# Side-chain substitutions in a minibinder against a DUF4154 domain-containing protein

The binder covered a largely hydrophobic surface, bordered by lysines, on the DUF4154 domain-containing protein of Pseudobacteriovorax antillogorgiicola. This surface was formed mainly by two helices and the adjoining strands and loops. The binder was a 67-residue miniprotein of three helices.

Target sequence: MKYFMRYIWILLIGVLFRERLWAADVPPKFQGVLTAKVLKYDRNLEDRVKQTIVIGFVFSSKNEESRSHENNFFEPFSTILEKQKIKNMEVEVKKIDLASQDLAKVLEDKKISNVYISKGIEEQVLASLEKLPNKRVLSFAGIRSMGICVSYELIQGKPKIFVNMDASKKAGAEFDARFLRAAEKI

Starting binder sequence: MSEKEKKIRILAEIVVEFADPNPSEEFLQMLVDSAVNHVVPNEEEKEEYKKKFRKHYAEFKKEKEAQ

Co-folded model of the target and the binder:
């Protein structure tokens, strides 16, 4: 019995170690490729944007996890996205720091209808988005969270795109069926 | 195939499936470097895994074009 319990613990540690190695985030440039594809397949994109697709990268410099995420993620993510044209529109990615800016005001003033939510502030940002007079803001993240429209995770070393169908519909998005076949609907 | 190469192969598949079918060499190289820097911590191994990425990329492209 005692040695059997030790073997179980060794096996559990081995499994957890393997999952941690394979549970790493999708690299930021690859999330840029995926984000461009999602926007390309949103049939209602032109209802939310006019000439330039602006993506607000939302972080908080007061939150250590969020600040660390911005430091390593924003530049490569924005570089890949800004090198692409989507439906003949240019893409811009703009930082929004919740430590010094009001999210609702920035989204309205800058006409931003697409946001990428950095780590550690997902609930705060989603709560703020719910208070908007116009809730047509499509949300992206590198992890699933209740209410995020589109998320990217590595599951056992495999990249998965998760689409929250209800949240995306509320945000005004309608995705092409070819894209939805490649995604996990949640 | 090693665990590192399996991850590299998966990232190459993402590019074939989701990126521009005819990307510029500059765009493709940025993704190759990103994948290898993310997956391969050993600097001395990085050039080997960049070649593996491009090999898998080419294989997936050929398969997709045959469909």
């Amino acid at each position: 019995m005692k040695y059997f319990m030790r073997y179980i613990w060794i096996l559990l540690i081995g499994v957890l170690f393997r999952e941690r190695l394979w549970a790493a985030d999708v690299p930021p440039k690859f999330q840029g490729v995926l984000t461009a594809k999602v926007l390309k397949y949103d049939r209602n994109l032109e209802d939310r944007v006019k000439q330039t697709i602006v993506i607000g990268f939302v972080f908080s410099s007061k939150n250590e996890e969020s600040r660390s995420h911005e430091n390593n993620f924003f530049e490569p993510f924005s570089t890949i996205l800004e090198k692409q044209k989507i439906k003949n529109m240019e893409v811009e990615v703009k930082k929004i720091d919740l430590a010094s800016q009001d999210l609702a005001k920035v989204l309205e003033d800058k006409k931003i209808s697409n946001v990428y939510i950095s780590k550690g502030i997902e609930e705060q940002v989603l709560a703020s988005l719910e208070k908007l007079p116009n809730k047509r803001v499509l949300s992206f993240a590198g992890i699933r969270s209740m209410g995020i429209c589109v998320s990217y995770e590595l599951i056992q070393g495999k990249p998965k795109i998760f689409v929250n169908m209800d949240a995306s519909k509320k945000a005004g998005a309608e995705f092409d069926a070819r894209f939805l076949r490649a995604a996990e609907k949640i | 195939m090693s665990e590192k190469e399996k991850k590299i192969r998966i990232l190459a598949e993402i590019v074939v499936e989701f990126a521009d079918p005819n990307p510029s060499e500059e765009f493709l190289q940025m993704l190759v470097d990103s994948a290898v820097n993310h997956v391969v911590p050993n600097e001395e191994e990085k050039e080997e895994y960049k070649k593996k990425f491009r090999k898998h990329y080419a294989e997936f492209k050929k398969e997709k074009e045959a469909q």

All structures and effects on binding were computed rather than measured.

In the starting design, the target's Phe30 was surrounded by binder residues Leu11, Ile14 and Val15 from helix 1, Leu31 and Ala35 from helix 2, and Phe53 from helix 3. Helix 1 also reached the target's strand residues Pro159 and Ile161, while helix 2 extended to the target helix bearing Ile80 and Lys83. Each mutant was made from the running best and compared with it.

1. F18W, in binder helix 1, left predicted binding essentially unchanged. Phe18 had rested against the target's Leu34, Lys37 and Ile161, and the larger indole kept these partners while extending to Phe179 and Ala182. The site thus appeared to have room for a bigger ring, but the added contacts brought no clear benefit. The starting design remained the running best.

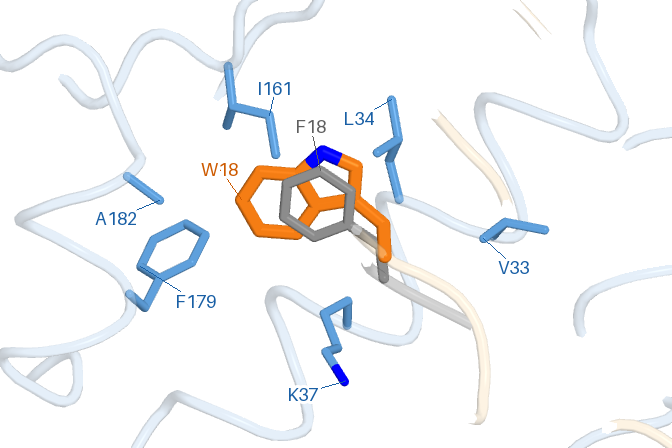
F18W, with the old side chain in gray, the new one in orange and target residues in blue, including Leu34, Lys37, Ile161, Phe179 and Ala182. Throughout, dashed lines are the polar contacts of just the one model drawn; the text counts only contacts that most of the models share.

2. With F18Y at the same position, predicted binding was improved. Tyrosine met the same target residues as phenylalanine, namely Leu34, Lys37 and Ile161, so the contacts did not explain the gain. One possibility was that a hydroxyl suited the partly polar surroundings of Lys37 while the ring preserved the hydrophobic packing. F18Y was carried forward.

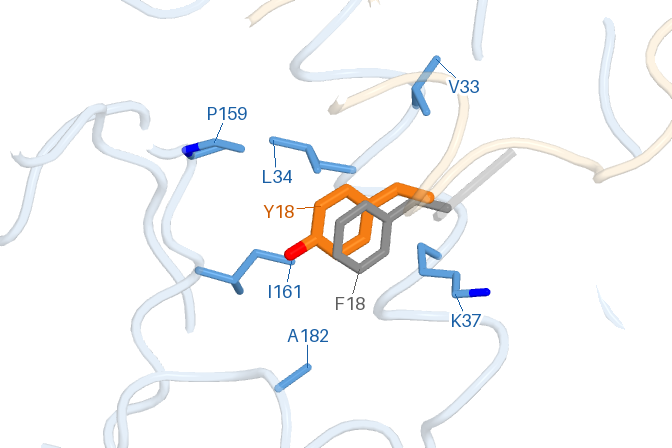
F18Y among target residues including Leu34, Lys37 and Ile161.

3. The F27M mutant, altered in helix 2, was predicted to bind worse. Phe27 had lain against the target's Ile80 and Gln84, whereas methionine touched Ile80 and Lys83. Elsewhere, a salt bridge between binder Glu13 and target Lys158 disappeared. A flexible thioether may have covered this helix end less effectively than a flat, rigid ring, and Phe27 was retained.

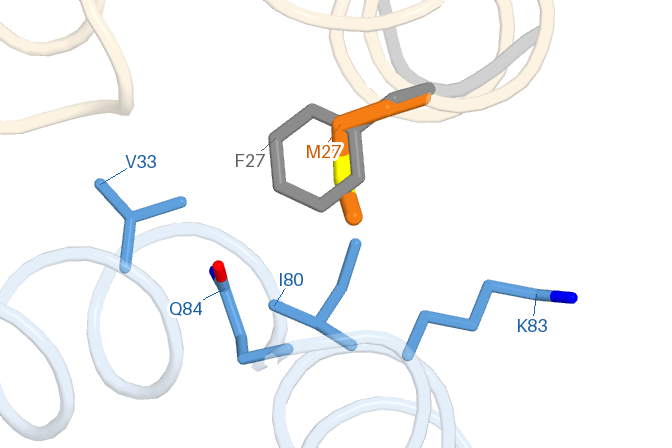
F27M beside the target's Val33, Ile80, Lys83 and Gln84.

4. S34K, also in helix 2, was strongly disfavored by the calculation. The small serine had sat against the target's Lys29, and the mutant could not be placed reliably on the target. A long, cationic side chain may have crowded this spot or been repelled by Lys29, although neither could be confirmed without a dependable structure. The mutation was discarded.

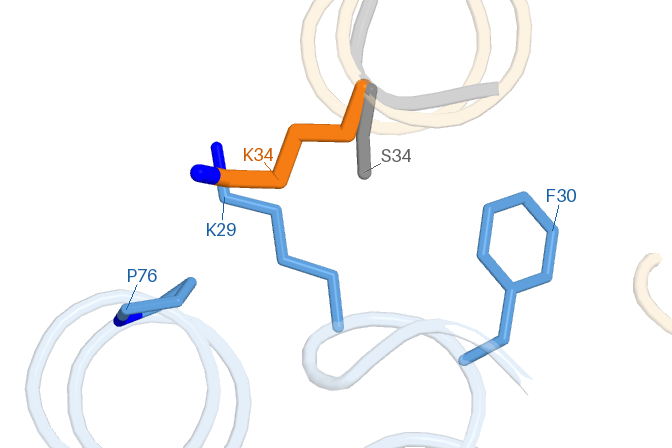
S34K overlaid on the earlier design's pose, with the target's Lys29, Phe30 and Pro76.

5. Predicted affinity increased with L11F, in helix 1. Leucine had contacted the target's Pro27 and Phe30, and phenylalanine kept both while reaching Pro159. Aromatic rings pack well against prolines and other aromatics, which probably helped this one span the space between the target's helix and strand. Binder Ile10 also shifted from target Gly157 to Lys158, and target Phe30 gained a contact with binder Ser34 while losing one with Phe53. The salt bridge from binder Glu13 to Lys158 was lost here too, suggesting that it was dispensable. The running best became L11F+F18Y.

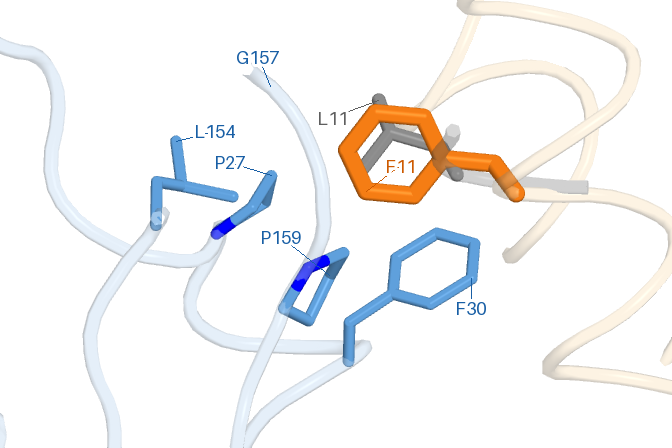
L11F with the target's Pro27, Phe30, Leu154, Gly157 and Pro159.

6. E26F, near the start of helix 2, was computed to be highly unfavorable. Glu26 had formed a salt bridge with the target's Lys83. Phenylalanine still lay against that lysine but could not pair with its charge. The result suggested that charge complementarity mattered more than nonpolar contact at this edge of the interface, and Glu26 was kept.

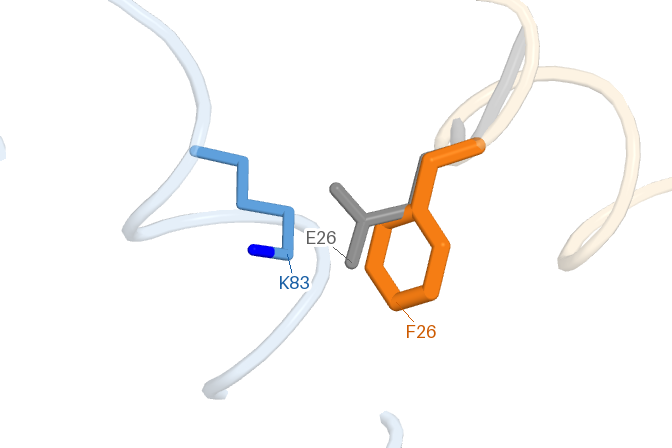
E26F next to the target's Lys83.

7. Predicted binding was reduced by F11M. Methionine maintained the contacts with the target's Pro27 and Phe30 but gave up Pro159, returning to the pattern seen with the original leucine. This supported the inference that the ring's reach to Pro159 was useful and that a flexible hydrophobic chain was an incomplete substitute. Phe11 stayed in place.

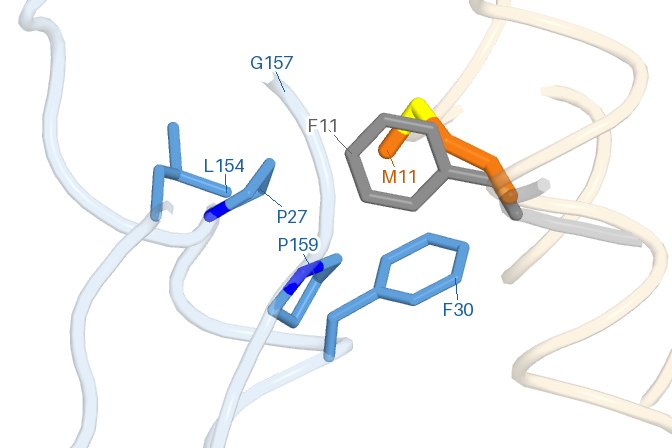
F11M among target residues including Pro27, Phe30 and Pro159.

8. L31P, in the middle of helix 2, caused a large decrease in predicted affinity. Leu31 had touched both target helices, at Lys29, Phe30 and Val33 on one and Ile80 on the other, and no trustworthy arrangement of the complex emerged for the mutant. Proline lacks the amide hydrogen needed for helical hydrogen bonding, so it probably distorted the helix as well as removing a central hydrophobic side chain. It was not adopted.

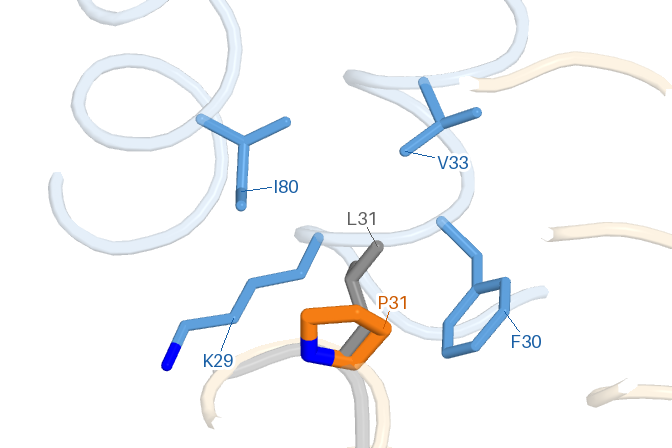
L31P superimposed on the earlier design's pose, with the target's Lys29, Phe30, Val33 and Ile80.

9. The charge reversal E17R, in helix 1, was computed to be roughly neutral. Glu17 had only grazed the target's Lys37, and arginine did the same. Unlike binder Glu26, this glutamate made no salt bridge with the target, which may explain why its charge mattered so little despite the nearby lysine. The running best was still L11F+F18Y.

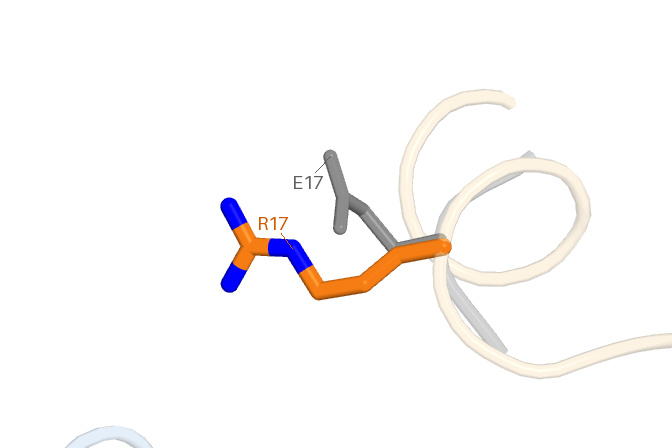
E17R on the binder, with no target residue near enough to be drawn.

10. The Y18E mutant was predicted to bind much worse. Glutamate remained against the target's Leu34 and Lys37 and formed a new salt bridge with the lysine, but it lost the contact that tyrosine had made with Ile161. Since all three aromatic residues fared better here, the site seemed to call for a broad nonpolar face, for which an ion pair could not compensate. Tyr18 was retained.

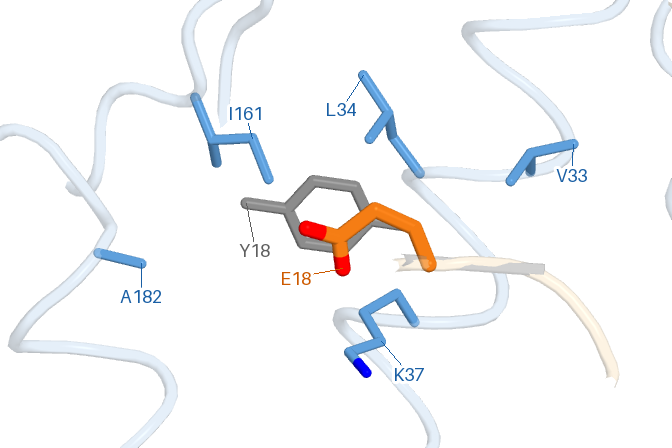
Y18E with the target's Val33, Leu34, Lys37, Ile161 and Ala182.

11. F11I sharply reduced predicted binding. Whereas Phe11 had bridged the target's Pro27, Phe30 and Pro159, the position of the mutant on the target was left uncertain. Isoleucine is hydrophobic, but it is shorter than phenylalanine and branches next to the backbone. Shape therefore appeared to matter at this position in addition to hydrophobicity, and the mutation was dropped.

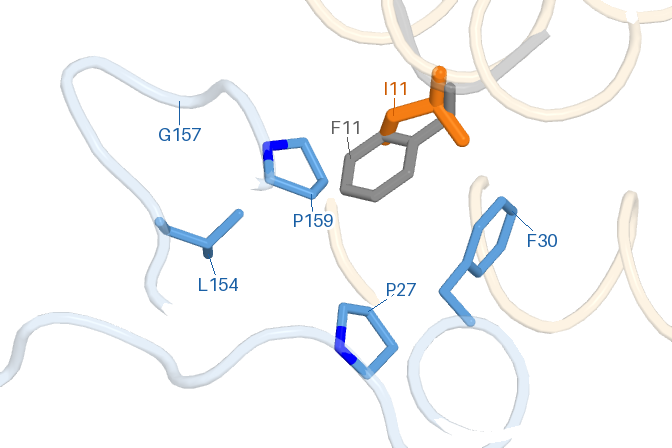
F11I laid over the earlier design's pose, near the target's Pro27, Phe30, Leu154 and Pro159.

12. The calculation strongly disfavored S34Y. Tyrosine kept the serine's contacts with the target's Lys29 and Phe30 and added Pro27 and Pro76, but other parts of the interface changed. Binder Phe11 parted from target Pro159, binder Glu26 lost its salt bridge to Lys83, and binder Ile10 slipped from Lys158 back to Gly157. The bulky ring had probably displaced the binder. Together with S34K, this pointed to a need for a small residue, and Ser34 was kept.

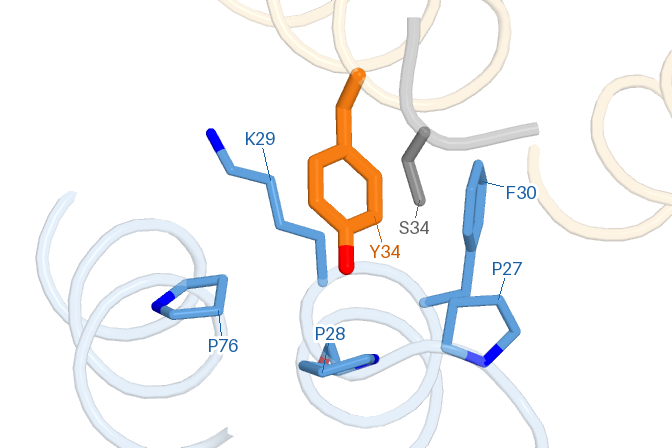
S34Y beside the target's Pro27, Pro28, Lys29, Phe30 and Pro76.

13. Predicted binding was about the same after H38F, toward the end of helix 2. Histidine had leaned on the target's Pro27, and phenylalanine touched both Pro27 and Leu154. Either ring seemed adequate for covering the proline and, as with F18W, a wider set of hydrophobic contacts gave no evident advantage. The running best kept His38.

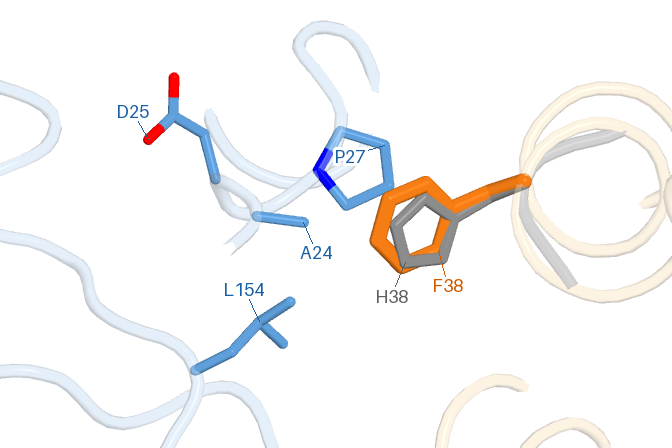
H38F with the target's Ala24, Asp25, Pro27 and Leu154.

14. I10N, in helix 1, was computed to be favorable. Asparagine preserved the isoleucine's contact with the target's Lys158 and added a hydrogen bond to the backbone of Gly157. A glycine in a loop leaves its main chain accessible, so a short amide plausibly suited this spot better than a hydrocarbon. Binder Phe11 also gained a contact with target Leu154, and binder Phe53 returned to target Phe30, either of which may have contributed. The running best became I10N+L11F+F18Y.

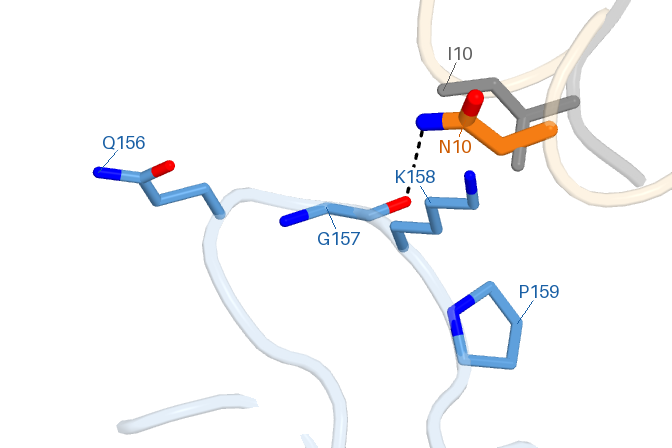
I10N alongside the target's Gln156, Gly157, Lys158 and Pro159.

15. V15M, in helix 1, made no appreciable difference to predicted affinity. Valine and methionine both rested on the target's Phe30, and in the mutant the binder's Phe27 additionally touched target Val33. The position apparently accommodated a longer nonpolar side chain without profiting from it, and the mutation was not carried forward.

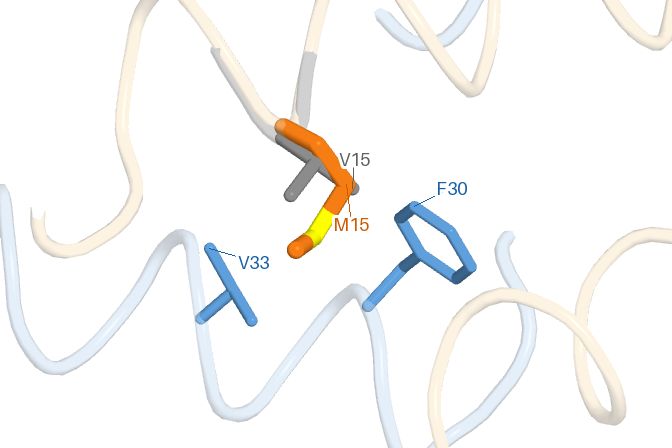
V15M near the target's Phe30 and Val33.

16. Predicted affinity decreased steeply with A35Y, in helix 2. The methyl group of Ala35 had sat directly against the target's Phe30, and the mutant yielded no convincing model of the complex. With Phe30 already enclosed by other binder side chains, there was probably no space for a tyrosine ring. Ala35 was retained.

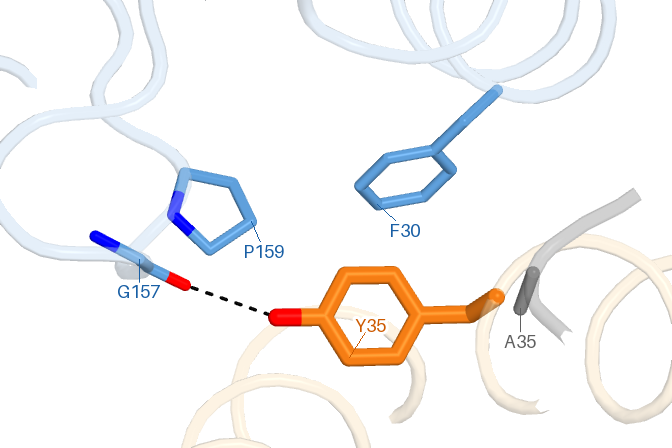
A35Y with the target's Phe30, Gly157 and Pro159.

17. The F11Q mutant was predicted to bind far worse. In the running best, Phe11 lay among the target's Pro27, Phe30, Leu154 and Pro159, all of them nonpolar, whereas the mutant had no well-defined binding mode. Glutamine would presumably have sacrificed the ring's packing and placed an amide among side chains unable to hydrogen bond with it. The mutation was rejected.

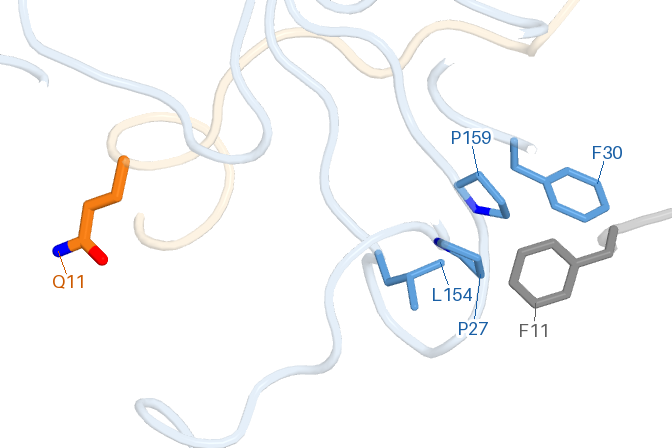
F11Q overlaid on the earlier design's pose, with the target's Pro27, Phe30, Leu154 and Pro159.

The best design overall was I10N+L11F+F18Y, with all three mutations in helix 1. It was predicted to bind much better than the starting design, and its interface was modelled with confidence.

Final binder sequence: MSEKEKKIRNFAEIVVEYADPNPSEEFLQMLVDSAVNHVVPNEEEKEEYKKKFRKHYAEFKKEKEAQ

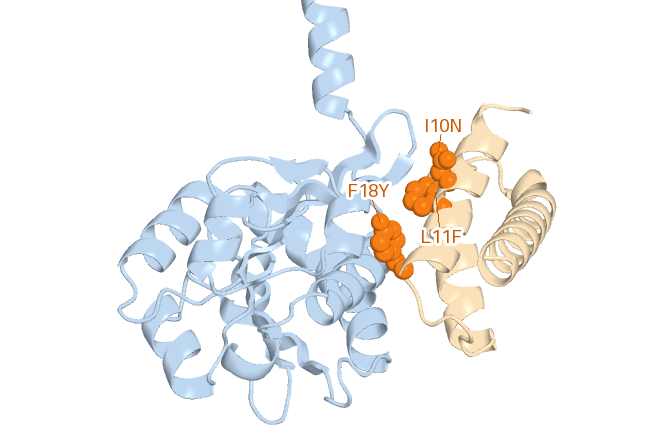
The final complex, with the target in pale blue, the binder in pale orange and the side chains of I10N+L11F+F18Y as orange spheres.

Taken together, the predictions favored a binder that enclosed the target's Phe30 in closely fitted nonpolar side chains and made specific polar contacts at the margins. On helix 1, they favored phenylalanine at position 11, between the target's Phe30 and two prolines, and an aromatic residue at position 18, preferably tyrosine, against Leu34, Lys37 and Ile161. Asparagine was preferred to isoleucine at position 10, within reach of the target's Gly157 backbone. On helix 2, they favored keeping Glu26 opposite the target's Lys83, Phe27 and Leu31 against the target helices, and small residues at positions 34 and 35. Binder positions 15, 17 and 38 each tolerated the one alternative tried.

The changes to avoid, according to the predictions, were loss of the rings at binder positions 11, 18 and 27, a hydrophobic replacement for Glu26, proline at position 31, and bulk at positions 34 and 35. Touching more target residues or adding a salt bridge was not enough in itself to improve predicted binding, particularly when existing packing was lost in exchange.